Designing a minibinder against dual specificity phosphatase 28

This site on dual specificity phosphatase 28, from Cyprinidae, poses a problem of mixed chemistry. Nonpolar side chains sit among charges, amides and exposed backbone, so a binder has to cover the greasy parts while compensating each polar group for the water it displaces.

The target sequence is: MLQLSTVTDCLLISNARSACSNELIQKEEVTLCINVSKQQPFPSIRVSTLRVPVYDDPQEDLYKYFDCCADAIANEAERGGRTVVYCKNGHSRSATVCLAYLMKHQGLTLTDAFQVVKSARSVVEPNPGFWTQLERYEQDLKIRRSASHS

The starting design, a helical minibinder of 78 residues, is: QQQQQEEEELLEQIAAQLSEAEKEYLRQFMKTMFQEHFDMDAQEAEEFVKDREKEGFASALNFLLNLIKEVAQEQQQQ

This is the structural model for those sequences.
Amino acid sequence: MLQLSTVTDCLLISNARSACSNELIQKEEVTLCINVSKQQPFPSIRVSTLRVPVYDDPQEDLYKYFDCCADAIANEAERGGRTVVYCKNGHSRSATVCLAYLMKHQGLTLTDAFQVVKSARSVVEPNPGFWTQLERYEQDLKIRRSASHS
Amino acid sequence: QQQQQEEEELLEQIAAQLSEAEKEYLRQFMKTMFQEHFDMDAQEAEEFVKDREKEGFASALNFLLNLIKEVAQEQQQQ
Repeated sequence: MLQLSTVTDCLLISNARSACSNELIQKEEVTLCINVSKQQPFPSIRVSTLRVPVYDDPQEDLYKYFDCCADAIANEAERGGRTVVYCKNGHSRSATVCLAYLMKHQGLTLTDAFQVVKSARSVVEPNPGFWTQLERYEQDLKIRRSASHS
Repeated sequence: QQQQQEEEELLEQIAAQLSEAEKEYLRQFMKTMFQEHFDMDAQEAEEFVKDREKEGFASALNFLLNLIKEVAQEQQQQ
């Protein structure tokens, strides 16, 4: 079944097959596609795109993309748009990026962010290397917040 | 943006002029290209082509065109 799963009002997660459905992209009013893969296609409809070219492998470095992806999702929401984040299967890479966004811009702990994404898409499971990178990101964000106020 | 609209209109015109035999040839070609470049096995590629056809044969051609553009860009960077 093709579907885009709602994580928040501004954020959806899916596999690549679903994200390439023009009907679903239009129905869900998606304005930005973040494709977390080396080889999966983008939809053919005119929509903003961002490729994060990584394999689903514990040795891959997703950490270096966390800030730019999280900020892209937040900026799109500020413009009134909605973002789908996807990888081939919608299990690991896309979930990892969604978790980074929830931690950075909604202030959730990794554990609480995971519950949000898992409730939206029950098959999500970042690989162990990505989970370690998310734990590192959680500590990094805590340090940043201790150093600044607004 | 007007050029993207013109390209889409051209693909619709091409799709409308194709015979069923020509469409079947292009389906098999697209299946092969998608298997080679999109990390798909044969069944996944066949389903992907069928998914695109539900939205019109021009949609399937558009995916093929975008793939050709990406491959050409990668070879220029080599």

Every structure and outcome here comes from computation rather than measurement.

In the starting model, the binder's Phe38, Phe48 and Phe63 gather around target Pro41. Its Asp39 and Glu44 pair with target Lys88, its Glu47 and Asp51 with target Arg17, and its Glu8 with target Arg46. Each trial edits the working design, meaning the best binder so far.

Trial 1 changes Glu36 to His and Asp39 to Trp, which greatly hurts predicted binding. Glu36, in helix 2, only grazes target Gln39, whereas Asp39, in the following loop, rests on that glutamine and holds target Lys88 by a salt bridge and a backbone hydrogen bond. The variant cannot be placed reliably, but trading that acid for a bulky ring seems the likelier cause.

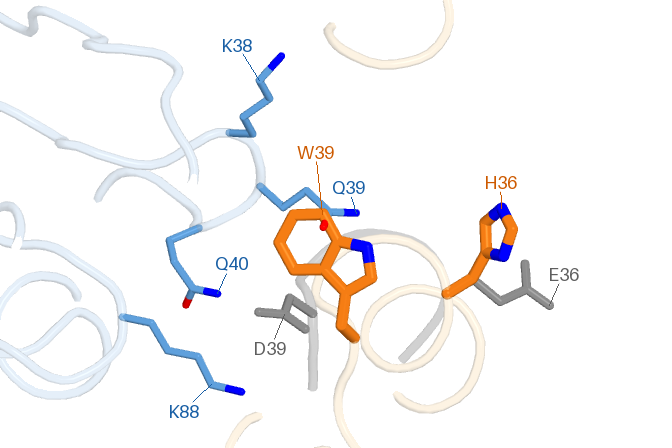
Asp39 to Trp and Glu36 to His, overlaid on the earlier pose near target Gln39 and Lys88, with old side chains gray, new ones orange and target residues blue. Dashes in these pictures mark polar contacts in a single prediction; a bond that most other predictions lack is treated as absent in the text.

In trial 2, Asp39 to Glu and Glu55 to Leu leave modelled engagement far below the working design's. Glu55, in helix 3, hydrogen bonds to target Ser21, Asn22 and the backbone of Glu23, which a leucine side chain cannot do. Glu39 keeps the charge but lengthens its reach. No dependable pose emerges, and either edit could be responsible.

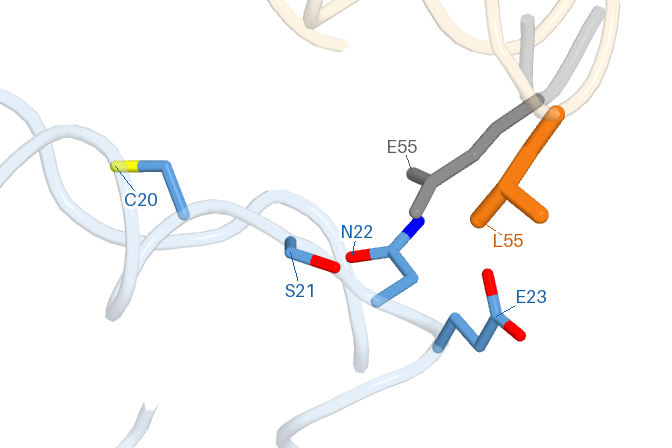
Glu55 to Leu, overlaid on the earlier pose near target Ser21, Asn22 and Glu23.

Once trial 3 introduces Glu55 to Leu and Phe63 to Tyr, the design is predicted to bind much more weakly. Phe63, in helix 4, lies against target Cys20 and the loop from Pro41 to Ser44. A hydroxyl might be costly to bury there, on top of losing Glu55, though the variant's placement is too uncertain to tell.

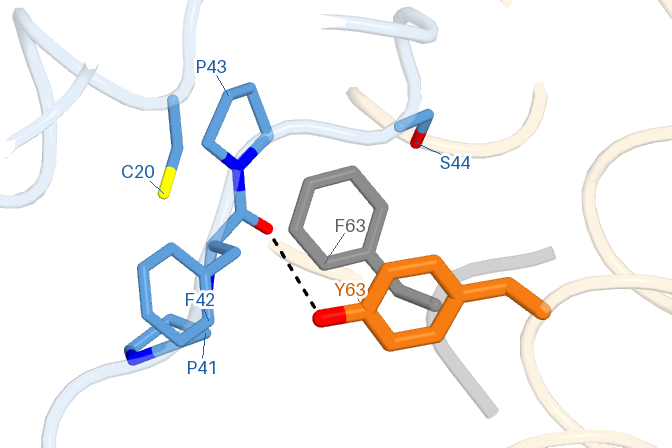
Phe63 to Tyr beside target Cys20 and Pro41 through Ser44.

Trial 4 tests Gln4 to Ala with Glu44 to Gly, and computed binding suffers badly. Gln4, in helix 1, leans on target Arg46, and Glu44 pairs with target Lys88. Glycine removes that charge and may loosen helix 3, but there is no trustworthy complex to inspect.

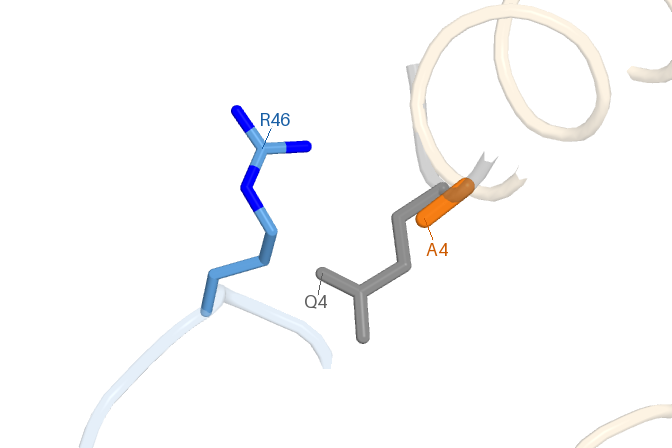
Gln4 to Ala, overlaid on the earlier pose near target Arg46.

With Phe38 to Ile and Asp39 to Ser, trial 5 sharply reduces predicted engagement. Phe38, in the loop, covers target Pro41 and makes a backbone hydrogen bond to target Gln40. The variant finds no convincing pose, perhaps because the loop loses its ring and its neighboring acid together.

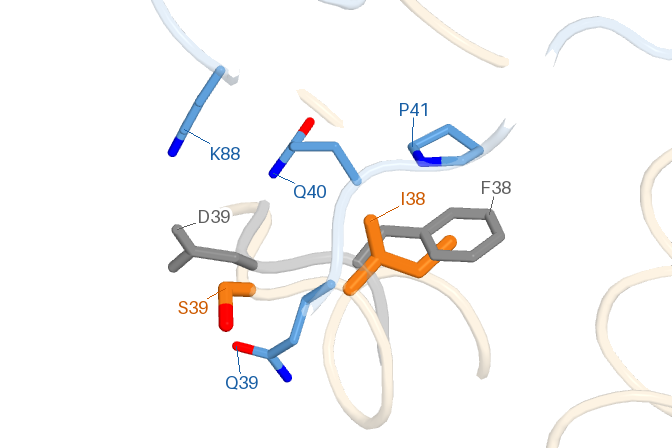
Phe38 to Ile and Asp39 to Ser, overlaid on the earlier pose near target Gln40, Pro41 and Lys88.

After Glu8 to Trp and Asp39 to Asn in trial 6, the expected affinity is far lower. The original acids pair with target Arg46 and Lys88, respectively. Asparagine has nearly aspartate's shape, which hints that charge matters, although the tryptophan and an unresolved pose cloud that reading.

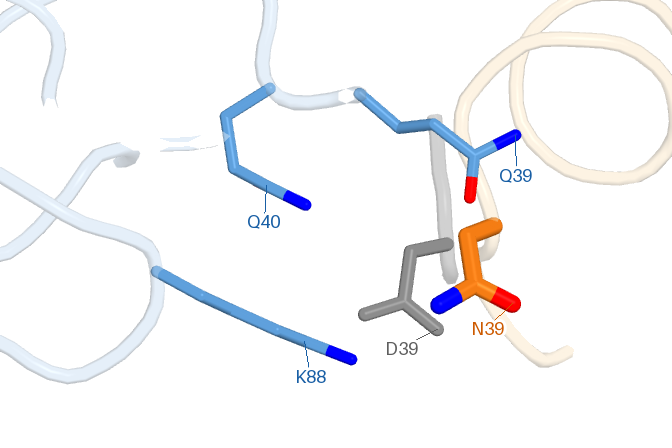
Asp39 to Asn beside target Gln39, Gln40 and Lys88.

Trial 7 combines Phe38 to Ile with Asp39 to Thr, at a large cost to predicted binding. The ring on target Pro41 and the acid facing target Lys88 give way to beta-branched residues, which may also distort the loop. Again the new contacts cannot be assigned.

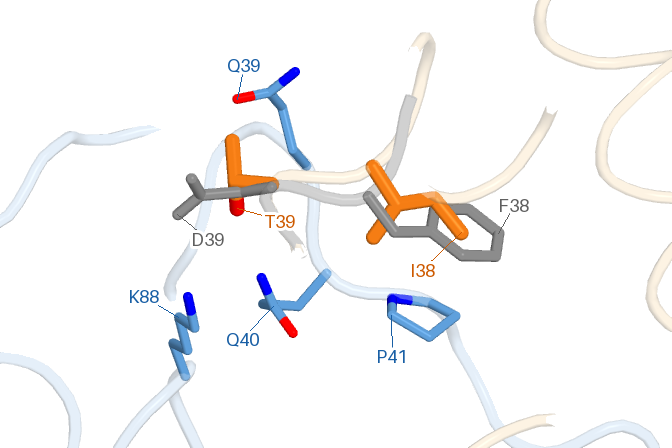
Phe38 to Ile and Asp39 to Thr, overlaid on the earlier pose near target Gln40, Pro41 and Lys88.

In trial 8, Phe38 to Tyr and Asp51 to Gln lower modelled engagement steeply. Tyr38 still covers target Pro41 but lacks the backbone hydrogen bond to target Gln40. Gln51, in helix 3, touches target Leu2 instead of pairing with target Arg17. A new salt bridge from binder Glu70 to target Arg51 apparently cannot compensate, and the starting sequence remains the working design.

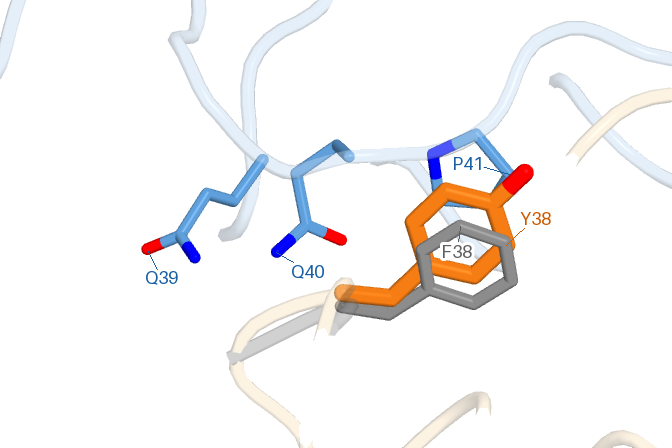
Phe38 to Tyr beside target Gln39, Gln40 and Pro41.

Once trial 9 brings in Arg52 to Gln and Gln76 to Ala, the design is predicted to bind more tightly. Gln52, in helix 3, keeps the hydrogen bond to the backbone of target Cys20 while shedding a positive charge, which may suit the neighborhood of target Arg17. Binder Phe48 now reaches target Ala16 and Arg17, although binder Glu8 loses its salt bridge. Position 76 makes no lasting contact either way. Both edits are carried forward.

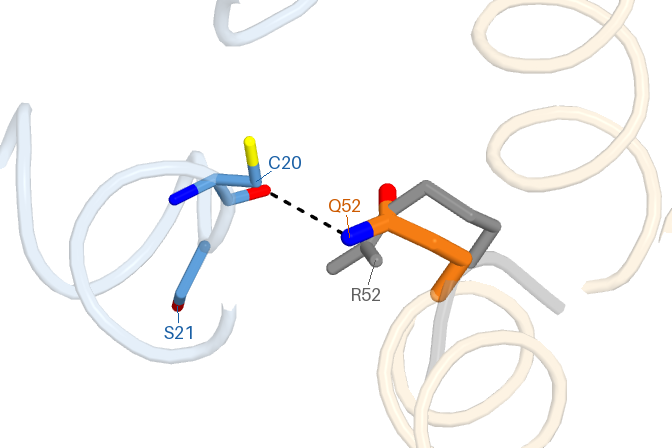
Arg52 to Gln beside target Cys20 and Ser21.

Trial 10 changes Val49 to Ala and Asn66 to Ser, which helps computed binding. Position 49 stays off the target, and Ser66, in helix 4, touches target Ser44 as asparagine did. Binder Glu70 gains contact with target Pro41 while binder Phe63 leaves target Pro43, so the smaller side chains may let the helices settle differently. Both edits stay.

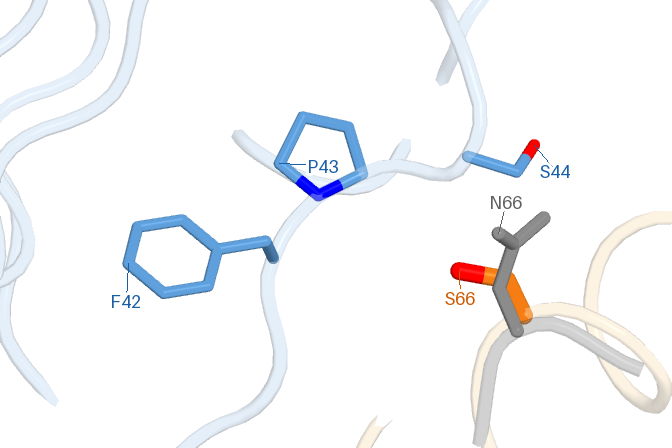
Asn66 to Ser beside target Phe42, Pro43 and Ser44.

With Asp51 to Gln and Glu70 to Met in trial 11, predicted engagement falls far below the working design's. Gln51 still touches target Leu2, and Met70, in helix 4, still lies on target Pro41 and Phe42. Gone are the salt bridges to target Arg17 and Arg51 and a hydrogen bond to the backbone of target Phe42. Packing alone seems a poor substitute.

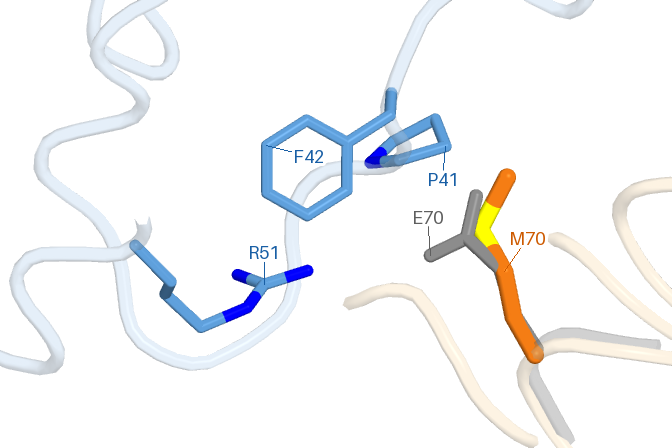
Glu70 to Met beside target Pro41, Phe42 and Arg51.

After Gln3 to Arg and Met40 to Gln in trial 12, modelled binding is neither tighter nor weaker. Position 3 loses a glancing contact with target Arg46. Loop position 40 exchanges packing against target Pro41 for a hydrogen bond to target Gln40, while binder His37 loses its backbone bond to target Gln39. These changes may cancel, and the working design stands.

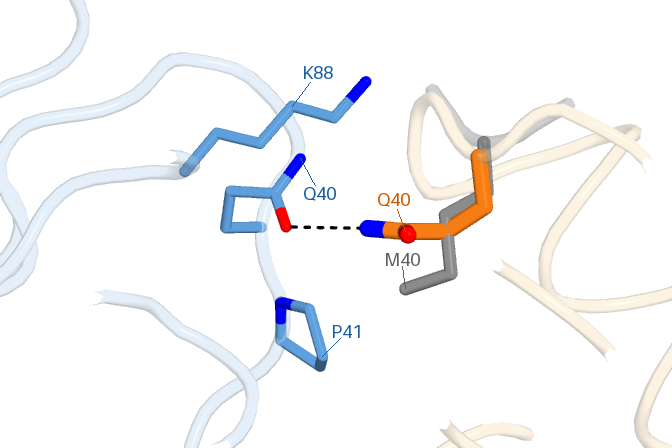
Binder Met40 to Gln beside target Gln40, Pro41 and Lys88.

Trial 13 tests Glu44 to Met with Glu55 to Lys, which severely hurts predicted binding. Glu55 now sits near the like charge of target Glu23, so lysine might look attractive, but it cannot accept hydrogen bonds, and methionine cannot form a salt bridge with target Lys88. Without a credible pose, the two effects remain conjecture.

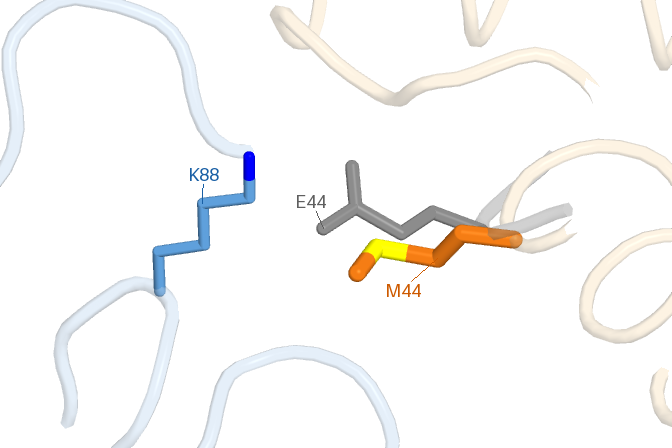
Glu44 to Met, overlaid on the earlier pose near target Lys88.

In trial 14, Gln3 to Glu, Glu36 to Lys and Lys54 to Ala reduce computed engagement. These positions, in helices 1, 2 and 3, have no persistent contact with the target before or after, so the contacts do not explain the loss.

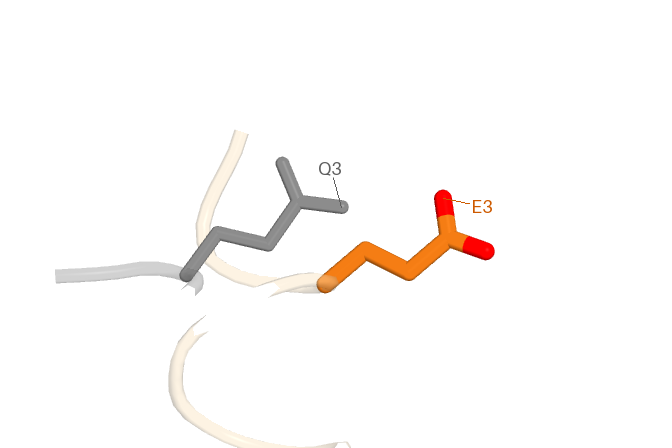
Gln3 to Glu, with the old binder overlaid on the new pose and no target residue near enough to draw.

Once trial 15 introduces Asp39 to Glu, Asn62 to Asp and Ser66 to Asn, the design is predicted to bind far more weakly. Glu39 keeps the backbone bond to target Lys88 but loses the salt bridge, suggesting that length matters as well as charge. Positions 62 and 66 still meet target Ser44, yet binder Glu70 lets go of target Pro41 and Arg51, and binder His37 loses its bond to target Gln39. The damage may be shared.

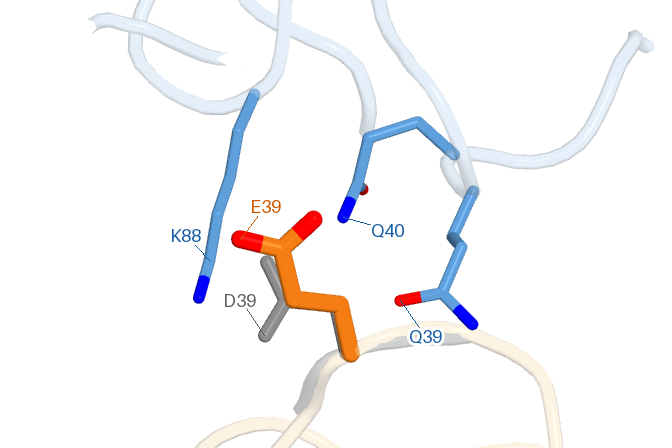
Asp39 to Glu beside target Gln39, Gln40 and Lys88.

Trial 16 changes Met33 to Leu, Asp41 to Asn and Ser59 to Asn, which helps predicted binding. Asn59, in helix 4, hydrogen bonds to target Asn22, where the shorter serine had no stable partner, and binder Glu55 gains bonds to target Ser21 and the Asn22 backbone. Positions 33 and 41 remain off the interface, so this polar network is a plausible cause, though no edit is isolated. All three join the working design.

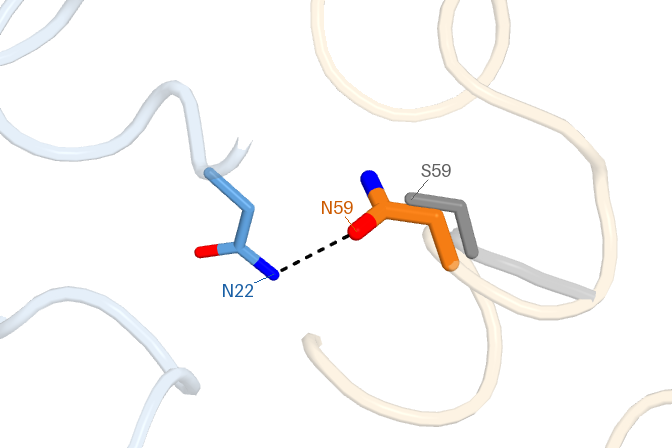
Ser59 to Asn beside target Asn22.

With Glu44 to Arg and Phe48 to Val, trial 17 greatly reduces modelled engagement. Phe48, in helix 3, spans target Ala16, Arg17, Cys20 and Pro41, probably too much surface for valine, while arginine puts a positive charge where an acid met target Lys88. The variant has no well-defined position on the target.

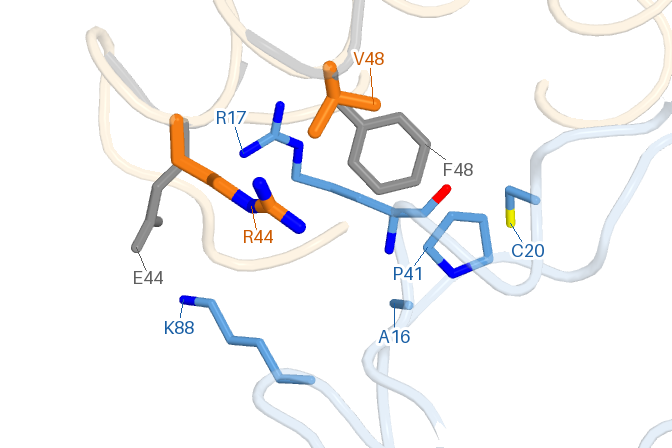
Phe48 to Val and Glu44 to Arg, overlaid on the earlier pose near target Arg17, Cys20, Pro41 and Lys88.

After Gln4 to Glu and Asn62 to His in trial 18, the design is expected to bind more weakly. Glu4 adds a salt bridge to target Arg46, but His62, in helix 4, merely touches target Ser44, where asparagine made a hydrogen bond. Binder His37 also loses its bond to target Gln39, and binder Phe63 its contact with target Pro43. An ion pair near the chain's end may be worth too little to offset this.

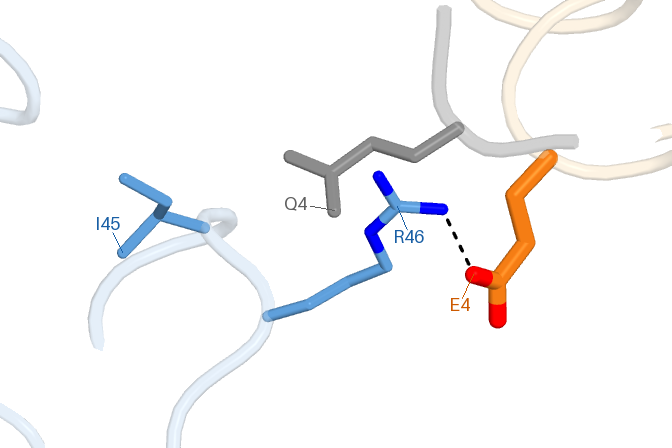
Gln4 to Glu beside target Ile45 and Arg46.

Trial 19 pairs Glu47 to Gln with Phe48 to Glu, and predicted binding suffers greatly. Gln47 touches target Arg17 without the former salt bridge, and Glu48 only brushes target Arg17 and Cys20. Moving the acid along helix 3 apparently replaces neither the ion pair nor the ring's broad packing.

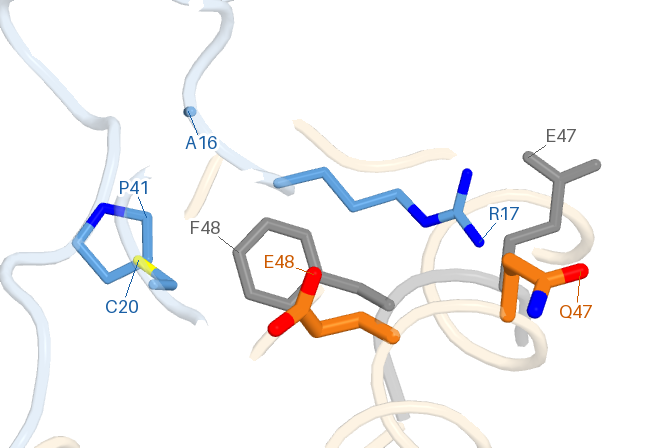
Phe48 to Glu and Glu47 to Gln beside target Ala16, Arg17, Cys20 and Pro41.

The best design overall is that of trial 16, which is predicted to bind far better than the start, with a confidently modelled interface. It carries Met33 to Leu, Asp41 to Asn, Val49 to Ala, Arg52 to Gln, Ser59 to Asn, Asn66 to Ser and Gln76 to Ala.

Its sequence is: QQQQQEEEELLEQIAAQLSEAEKEYLRQFMKTLFQEHFDMNAQEAEEFAKDQEKEGFANALNFLLSLIKEVAQEQAQQ

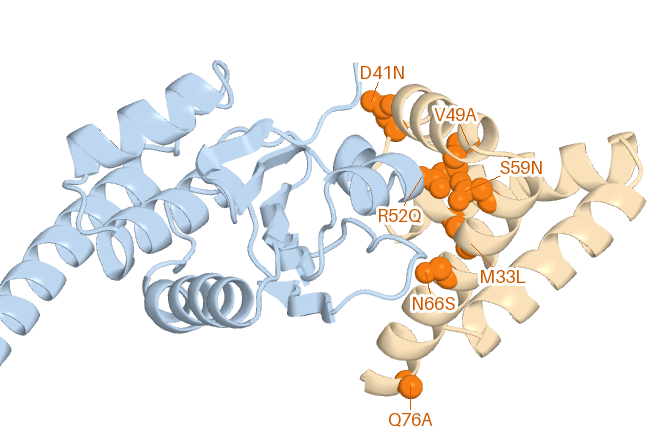
The final complex, with the target pale blue, the binder pale orange and side chains that differ from the start as orange spheres.

Because edits always come in groups, each position's preference is an inference. The predictions favor phenylalanines at binder positions 38, 48 and 63, covering the target's Pro41 and Cys20 patch. Around them they favor acids facing the target's basic residues: Asp39 and Glu44 for Lys88, Glu47 and Asp51 for Arg17, and Glu70 for Arg51. Along the polar rim, they favor binder Gln52, Glu55 and Asn59 against target Cys20 through Glu23, and binder Asn62 and a small Ser66 against target Ser44. They argue against shrinking the central rings or making them polar, neutralizing or reversing those acids, and replacing Asp39 even with glutamate.